Q: An arginine on the target, phage tail assembly chaperone protein (E, or 41 or 14) from Pseudomonadota, meets both an aspartate and a tyrosine of a designed nanobody.

The target sequence is: MAKQETTAALDQTEAKKNPNQETVPLDSPIQRGEQTINEVLVRKPMAGELRGVSLQDLLQMDVLALRRVLPRITIPTLTENEISRMDPADLTQLGVAVTGFLVQKRFKEEASLTA

The starting nanobody is: EVQLVESGGRLVRTGGSLRLSCAASGFTFSDYDMGWFRQAPGKEREVVAAISYDGSAPWHADFVKGRFTISRDNAKNTVYLQMNSLKPEDTAVYYCAAANPFNGDVGDEYDYWGQGTQVTVSS

Modelled complex:
């Protein structure tokens, strides 16, 4: 019996719980010749790393905006071509990481306090 | 001028350990993400490990996890690769590389590359 895939919210994995980075396992690993890359880190961008991209487009997870920003903030550095060929679910998870970094700390703390 | 100079490569036996260093000059080291790559004869170059400009986000390829550790010392402008439990398939020329996510041609791989250091692991 094939197992059903769980939602991304239930399967989130955090290496040592660093709020300035997120590890994203890839459902469809990136192939570089004989090498496979099975997970990447997305780190919190600084403002200069968002150059040339609309913040509104990033918040809406616009695919072109993600293609421009993700090479700047992925470890290892992913190319725009690799991102263009990425499984859409993996791209969505990378985009979720990016949008999570675009919220000021105090707004995150306020949301937590009201729970 | 920009320079990346790798050192520490040598012949070691299977199971041995080795530490590679890459000394950087000619740019603001703390603005650059760093990576270690390797290329064996007849194979394509592959990423071994990478680390963010501030050292907070180390990453290691699956084939080296648990055996290799990347680190950096921004005060010394140096990135390191600690290599433990070496295997013959680790034999390669190892390169360090640098990319500036804040300025430069982001979207390509790395902007600067070292000349490489040979690591040979004998049976």
């Amino acid at each position: 019996m094939a197992k059903q895939e769980t939602t991304a919210a239930l399967d989130q994995t955090e290496a040592k719980k660093n709020p300035n980075q997120e590890t994203v396992p890839l459902d469809s690993p990136i192939q570089r010749g004989e090498q496979t890359i099975n997970e990447v880190l997305v780190r919190k961008p600084m403002a200069g790393e968002l150059r040339g991209v609309s913040l509104q487009d990033l918040l809406q997870m616009d695919v072109l905006a993600l293609r421009r920003v993700l090479p700047r903030i992925t470890i290892p550095t992913l190319t725009e071509n690799e991102i263009s060929r990425m499984d859409p679910a993996d791209l969505t998870q990378l985009g979720v990481a990016v949008t999570g970094f675009l919220v000021q700390k105090r707004f995150k703390e306020e949301a937590s306090l009201t729970a | 001028e920009v320079q990346l100079v790798e050192s520490g490569g040598r012949l070691v036996r299977t199971g041995g350990s080795l530490r590679l260093s890459c000394a950087a000059s000619g740019f603001t080291f703390s603005d650059y993400d760093m990576g270690w790559f390797r290329q064996a004869p007849g194979k394509e170059r592959e990423v071994v490990a990478a680390i963010s400009y501030d050292g907070s986000a180390p990453w290691h390829a699956d084939f080296v996890k648990g055996r290799f550790t990347i680190s950096r010392d921004n005060a010394k402008n140096t990135v390191y690769l600690q290599m433990n439990s070496l295997k013959p398939e680790d034999t390669a020329v190892y390169y360090c590389a640098a990319a500036n996510p804040f300025n430069g041609d982001v979207g390509d791989e790395y902007d600067y590359w070292g000349q490489g250091t040979q690591v040979t692991v004998s049976s």

How do they fit together?

A: That arginine, R43, forms a salt bridge with binder D33 and lies against binder Y53. Binder W59 covers target L41, I75 and P76, while P101 and F102 in the binder's CDR3 loop rest on target M46, E49 and R72. Every structure and effect on binding here comes from computation rather than measurement. Each mutant is built on the best design so far, called the template.

Q: What does Y53W do in the binder's CDR2?

A: It is predicted to be neutral, so the template stays. Tyrosine rests against target R43, whereas tryptophan only grazes R43, M46 and E49. The larger ring seems to find no extra grip.

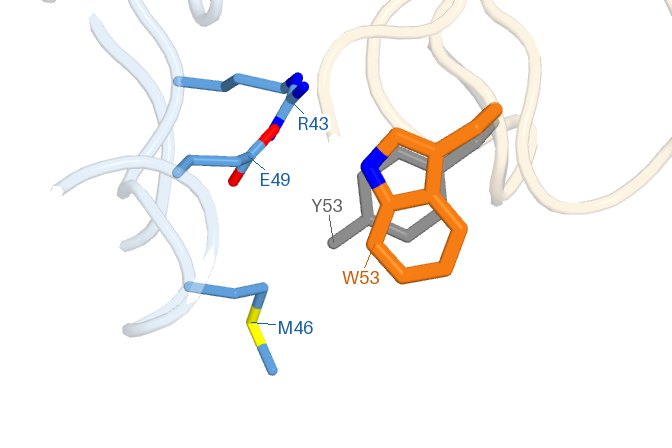
Y53W is shown beside target R43, M46 and E49, with the old side chain gray, the new one orange and target residues blue. These views use one predicted model apiece and draw its polar contacts as dashes; the text goes by what most predictions agree on, which may be fewer bonds.

Q: And W59Y, in the same loop?

A: This change is predicted to be very harmful and is dropped. W59 hydrogen-bonds to the backbone of target E39 and covers L41, I75 and P76, while the mutant cannot be placed reliably. Tyrosine probably cannot supply both the indole's broad hydrophobic face and its hydrogen-bond geometry.

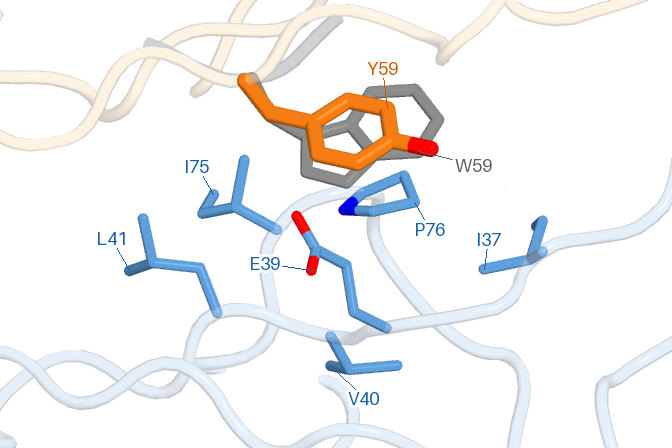
W59Y is shown with target I37, E39, V40, L41, I75 and P76.

Q: What about A57G, also in CDR2?

A: It is predicted to be highly beneficial and gives the new template. Alanine only brushes target Q21, L41 and I75, but glycine makes a backbone hydrogen bond to Q21. Target R43 also gains a hydrogen bond from binder S52 and contact with binder P101. Removing the methyl group may let the loop settle closer.

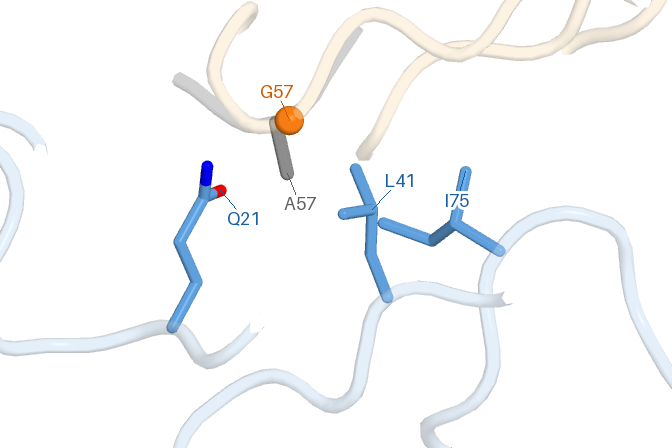
A57G appears beside target Q21, L41 and I75.

Q: How does N103R+V106S fare in CDR3?

A: The pair is predicted to be harmless but no improvement, and is not kept. Binder position 103 goes from skimming target R51 to a backbone hydrogen bond with it, while 106 trades a faint touch on target P71 for one on E80. Binder P101 loses its contact with target R43, possibly offsetting the new bond.

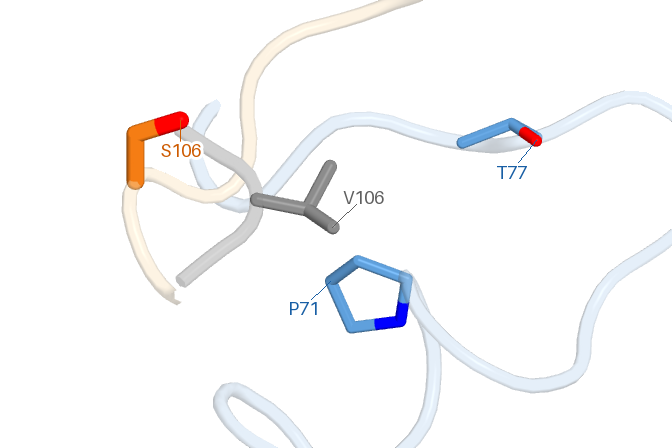
The V106S change is shown with target P71 and T77.

Q: Back in CDR2, what of Y53N?

A: The prediction is neutral, leaving the template as it is. Asparagine lies against target R43, as tyrosine does. Binder S56 gains hydrogen bonds to target N18 and Q21, and binder D33 reaches target I75. However, binder S52 loses its bond to target R43, and binder P101 its packing against R43 and R72, so gains and losses appear to cancel.

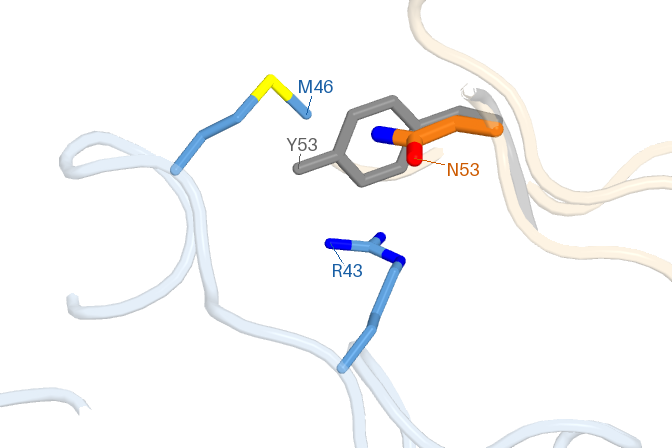
Y53N is shown near target R43 and M46, with the old binder laid onto the new pose.

Q: What happens with S56D+D108G, spanning CDR2 and CDR3?

A: Together they are predicted to be helpful, and both join A57G in the template. Binder position 56 grazes target N18 and Q21 before and after. D108 skims target T77, while G108 lightly meets P71, T77, L78 and T79.

Elsewhere, binder D33 gains contact with target I75, binder N103 a backbone hydrogen bond to target R51, and binder Y110 a bond to the backbone of target T77, though binder P101 leaves target R43. Glycine may help CDR3 settle, but neither change can be credited alone.

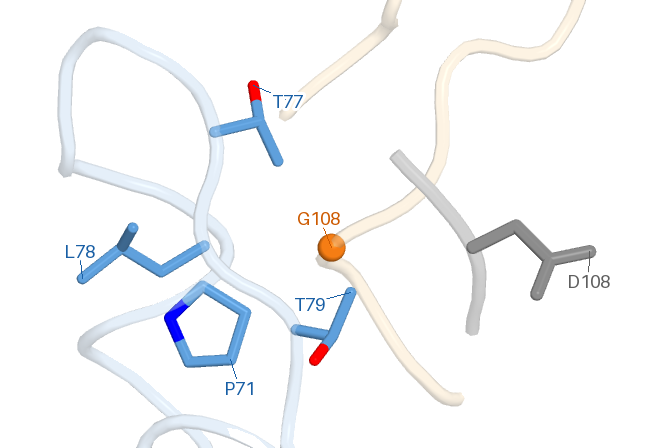
D108G is shown with target P71, T77, L78 and T79, with the old binder laid onto the new pose.

Q: And A50T, at the start of CDR2?

A: It is predicted to be strongly deleterious, so alanine stays. Its methyl group sits against target P76, and with threonine no dependable binding arrangement emerges. There may be too little room for a branched side chain.

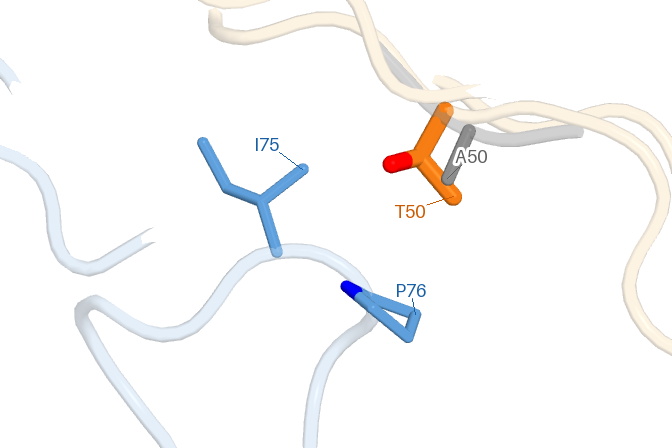
A50T appears beside target I75 and P76.

Q: What does A99H do in CDR3?

A: A neutral effect is predicted, and the change is set aside. Histidine presses against target T77, which alanine hardly reaches, and binder Y53 gains contact with target E49. Binder Y110, however, loses its bond to the T77 backbone, suggesting an even trade.

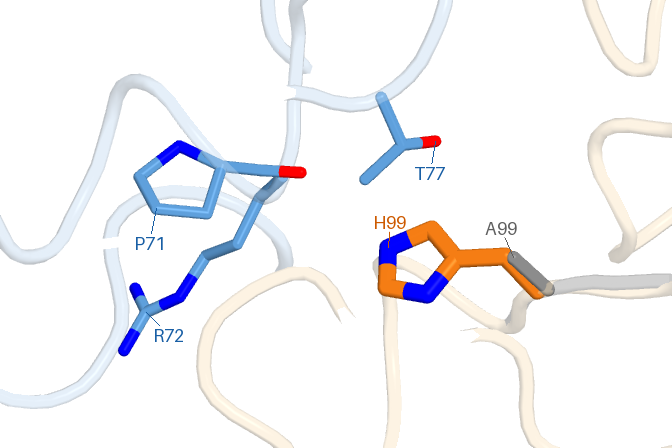
A99H is shown with target P71, R72 and T77.

Q: What about V106S on its own?

A: It is predicted to be harmless, without displacing the template. Valine now rests on target E80, whereas serine finds no lasting partner. The contacts recently gained by binder D33, N103 and Y110 also disappear, and why these losses cost so little is unclear.

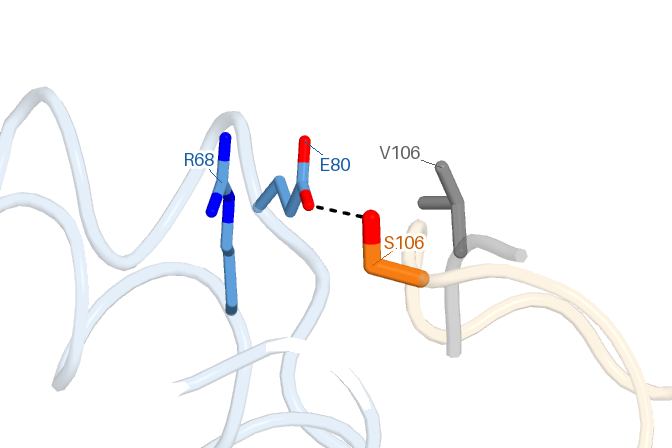
V106S appears with target R68 and E80.

Q: How does G108I fare, further along CDR3?

A: This mutant is predicted to be harmful, so glycine remains. Of glycine's light contacts with target P71, T77, L78 and T79, isoleucine keeps only the last. A bulkier, less flexible residue may fit this stretch poorly.

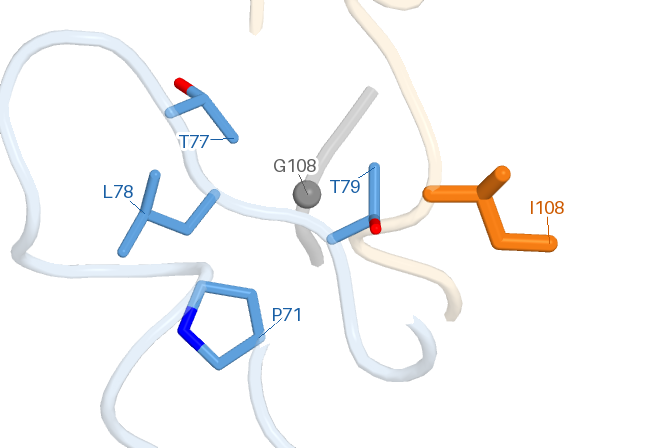
G108I is shown beside target P71, T77, L78 and T79.

Q: And I51K+N103Y, in CDR2 and CDR3?

A: The combination is predicted to be very deleterious and is discarded. In the template, I51 just reaches target I75, and N103 makes a backbone hydrogen bond to target R51. The mutant's placement is uncertain. Position 51 usually faces a nanobody's core, where lysine would be costly, but either change could be responsible.

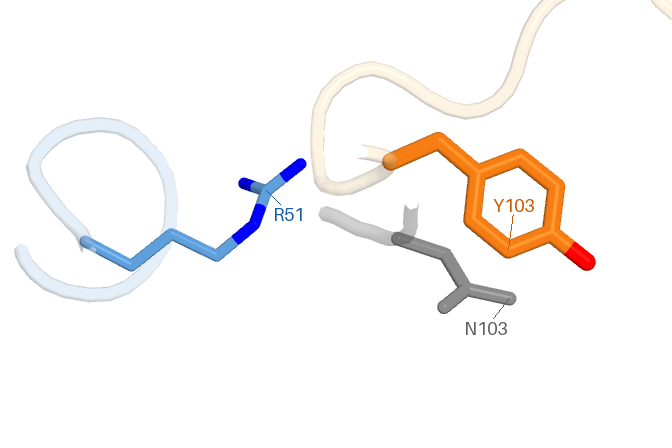
N103Y is shown near target R51, with the mutant laid onto the template's pose.

Q: What does A50I do in CDR2?

A: It is predicted to be severely harmful and is not kept. Alanine fits against target P76, while isoleucine leaves no trustworthy model of the complex. Since polar threonine and nonpolar isoleucine both fare badly, size or branching is the likelier problem.

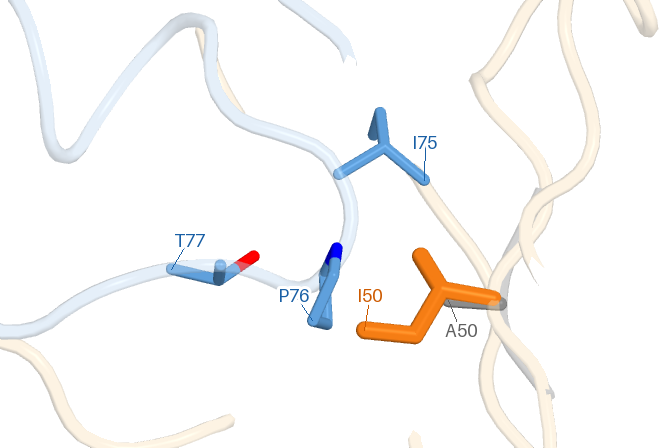
A50I is shown with target I75, P76 and T77, with the mutant laid onto the template's pose.

Q: What about S52Y+D105S, in CDR2 and CDR3?

A: A strongly deleterious effect is predicted, and the template stands. Binder S52 hydrogen-bonds to target R43, and binder D105 has a backbone bond to target R68, but the mutant cannot be positioned with confidence. Tyrosine might crowd R43, though the two effects cannot be separated.

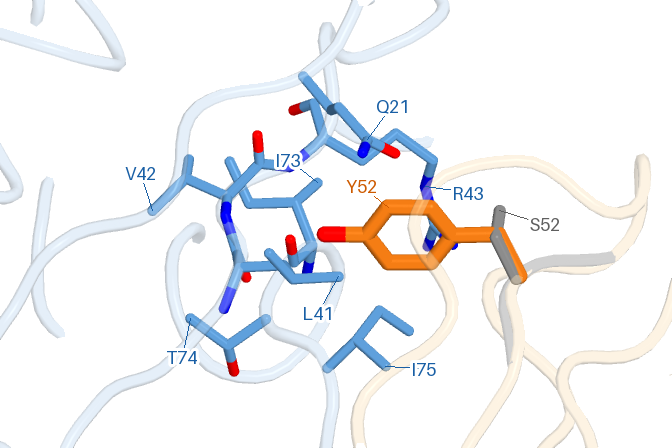
S52Y appears near target Q21, L41, R43 and I75, with the mutant laid onto the template's pose.

Q: And D56E+V106A, in those same loops?

A: These are predicted to be neutral and are not carried forward. Glutamate brushes target N18 and Q21 just as aspartate does, while alanine gives up valine's contact with target E80. Binder N103 and Y110 lose their hydrogen bonds to target R51 and T77, again suggesting that those bonds are dispensable.

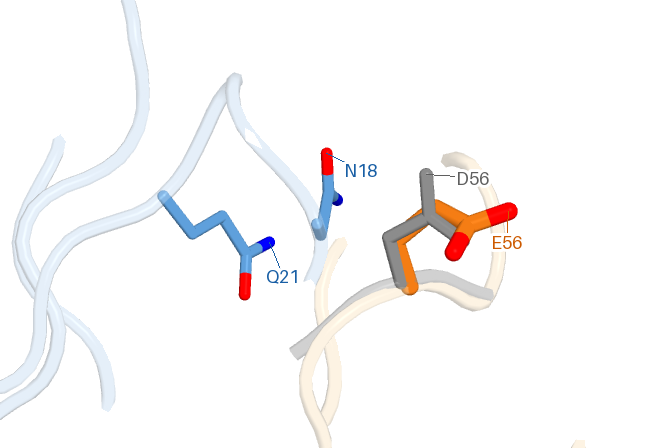
D56E is shown beside target N18 and Q21.

Q: How does S52T+G108V compare?

A: The pair is predicted to be deleterious, so neither is adopted. Threonine swaps serine's hydrogen bond to target R43 for contact with I75, and valine keeps only glycine's faint touches on target T77 and T79. Binder W59, F102 and N103 lose contacts with target L41, M46 and R51, respectively.

A new salt bridge from binder E109 to target R32, and renewed contact between binder P101 and target R43, apparently cannot compensate. The result echoes G108I, but threonine may share the blame.

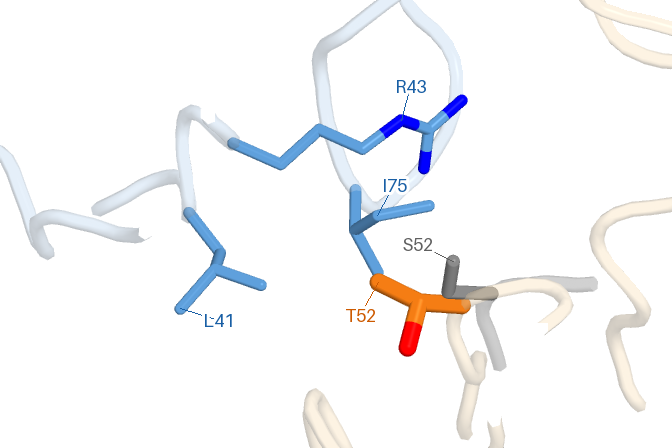
S52T is shown with target L41, R43 and I75.

Q: What does P101Y do in CDR3?

A: It is predicted to be very harmful, and proline stays. Proline lies against target E49 and R72 and makes a backbone hydrogen bond to R51, while tyrosine retains only R72. Binder S52, F102 and N103 also lose contacts with target R43, M46 and R51, respectively. Proline's compact, rigid ring probably shapes the loop for this surface.

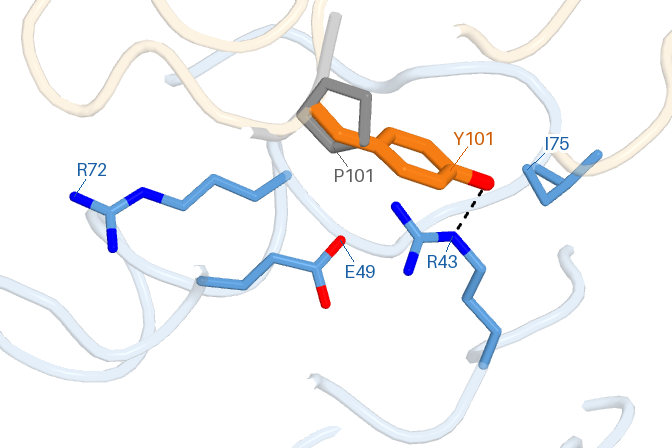
P101Y appears among target R43, E49, R72 and I75.

Q: Which design comes out best overall?

A: The template carrying S56D+A57G+D108G, which is predicted to bind far better than the start and has a confidently modelled interface.

Its sequence is: EVQLVESGGRLVRTGGSLRLSCAASGFTFSDYDMGWFRQAPGKEREVVAAISYDGDGPWHADFVKGRFTISRDNAKNTVYLQMNSLKPEDTAVYYCAAANPFNGDVGGEYDYWGQGTQVTVSS

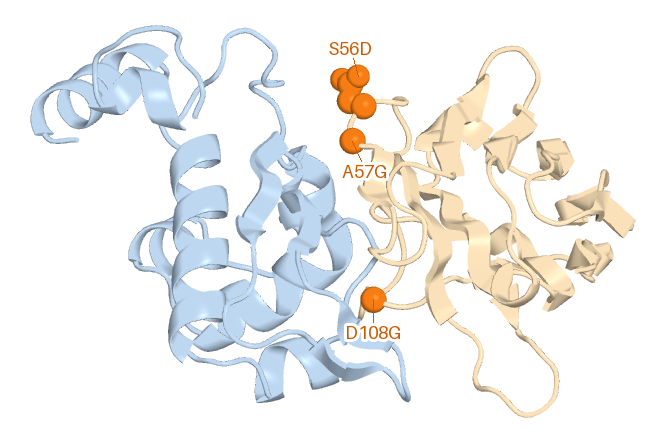
The whole final complex has the target in pale blue and the binder in pale orange, with orange spheres marking side chains that differ from the start.

Q: What does this target want from a binder?

A: The predictions favor a broad tryptophan at binder 59 over target L41, I75 and P76, a small alanine at 50, glycine at 57 and proline at 101. Around target R43, the best design keeps the binder's acidic D33 and small, hydrogen-bonding S52, while its aromatic F102 covers target M46, G48 and E49, though none of these three is varied alone. Glycine is also favored at binder 108, whereas 53, 56, 99 and 106 appear more tolerant.

The predictions argue against branched side chains at binder 50 and 108, and against tyrosine at 59 or 101. Overall, they favor compact residues that let the loops lie close around the existing aromatic contacts.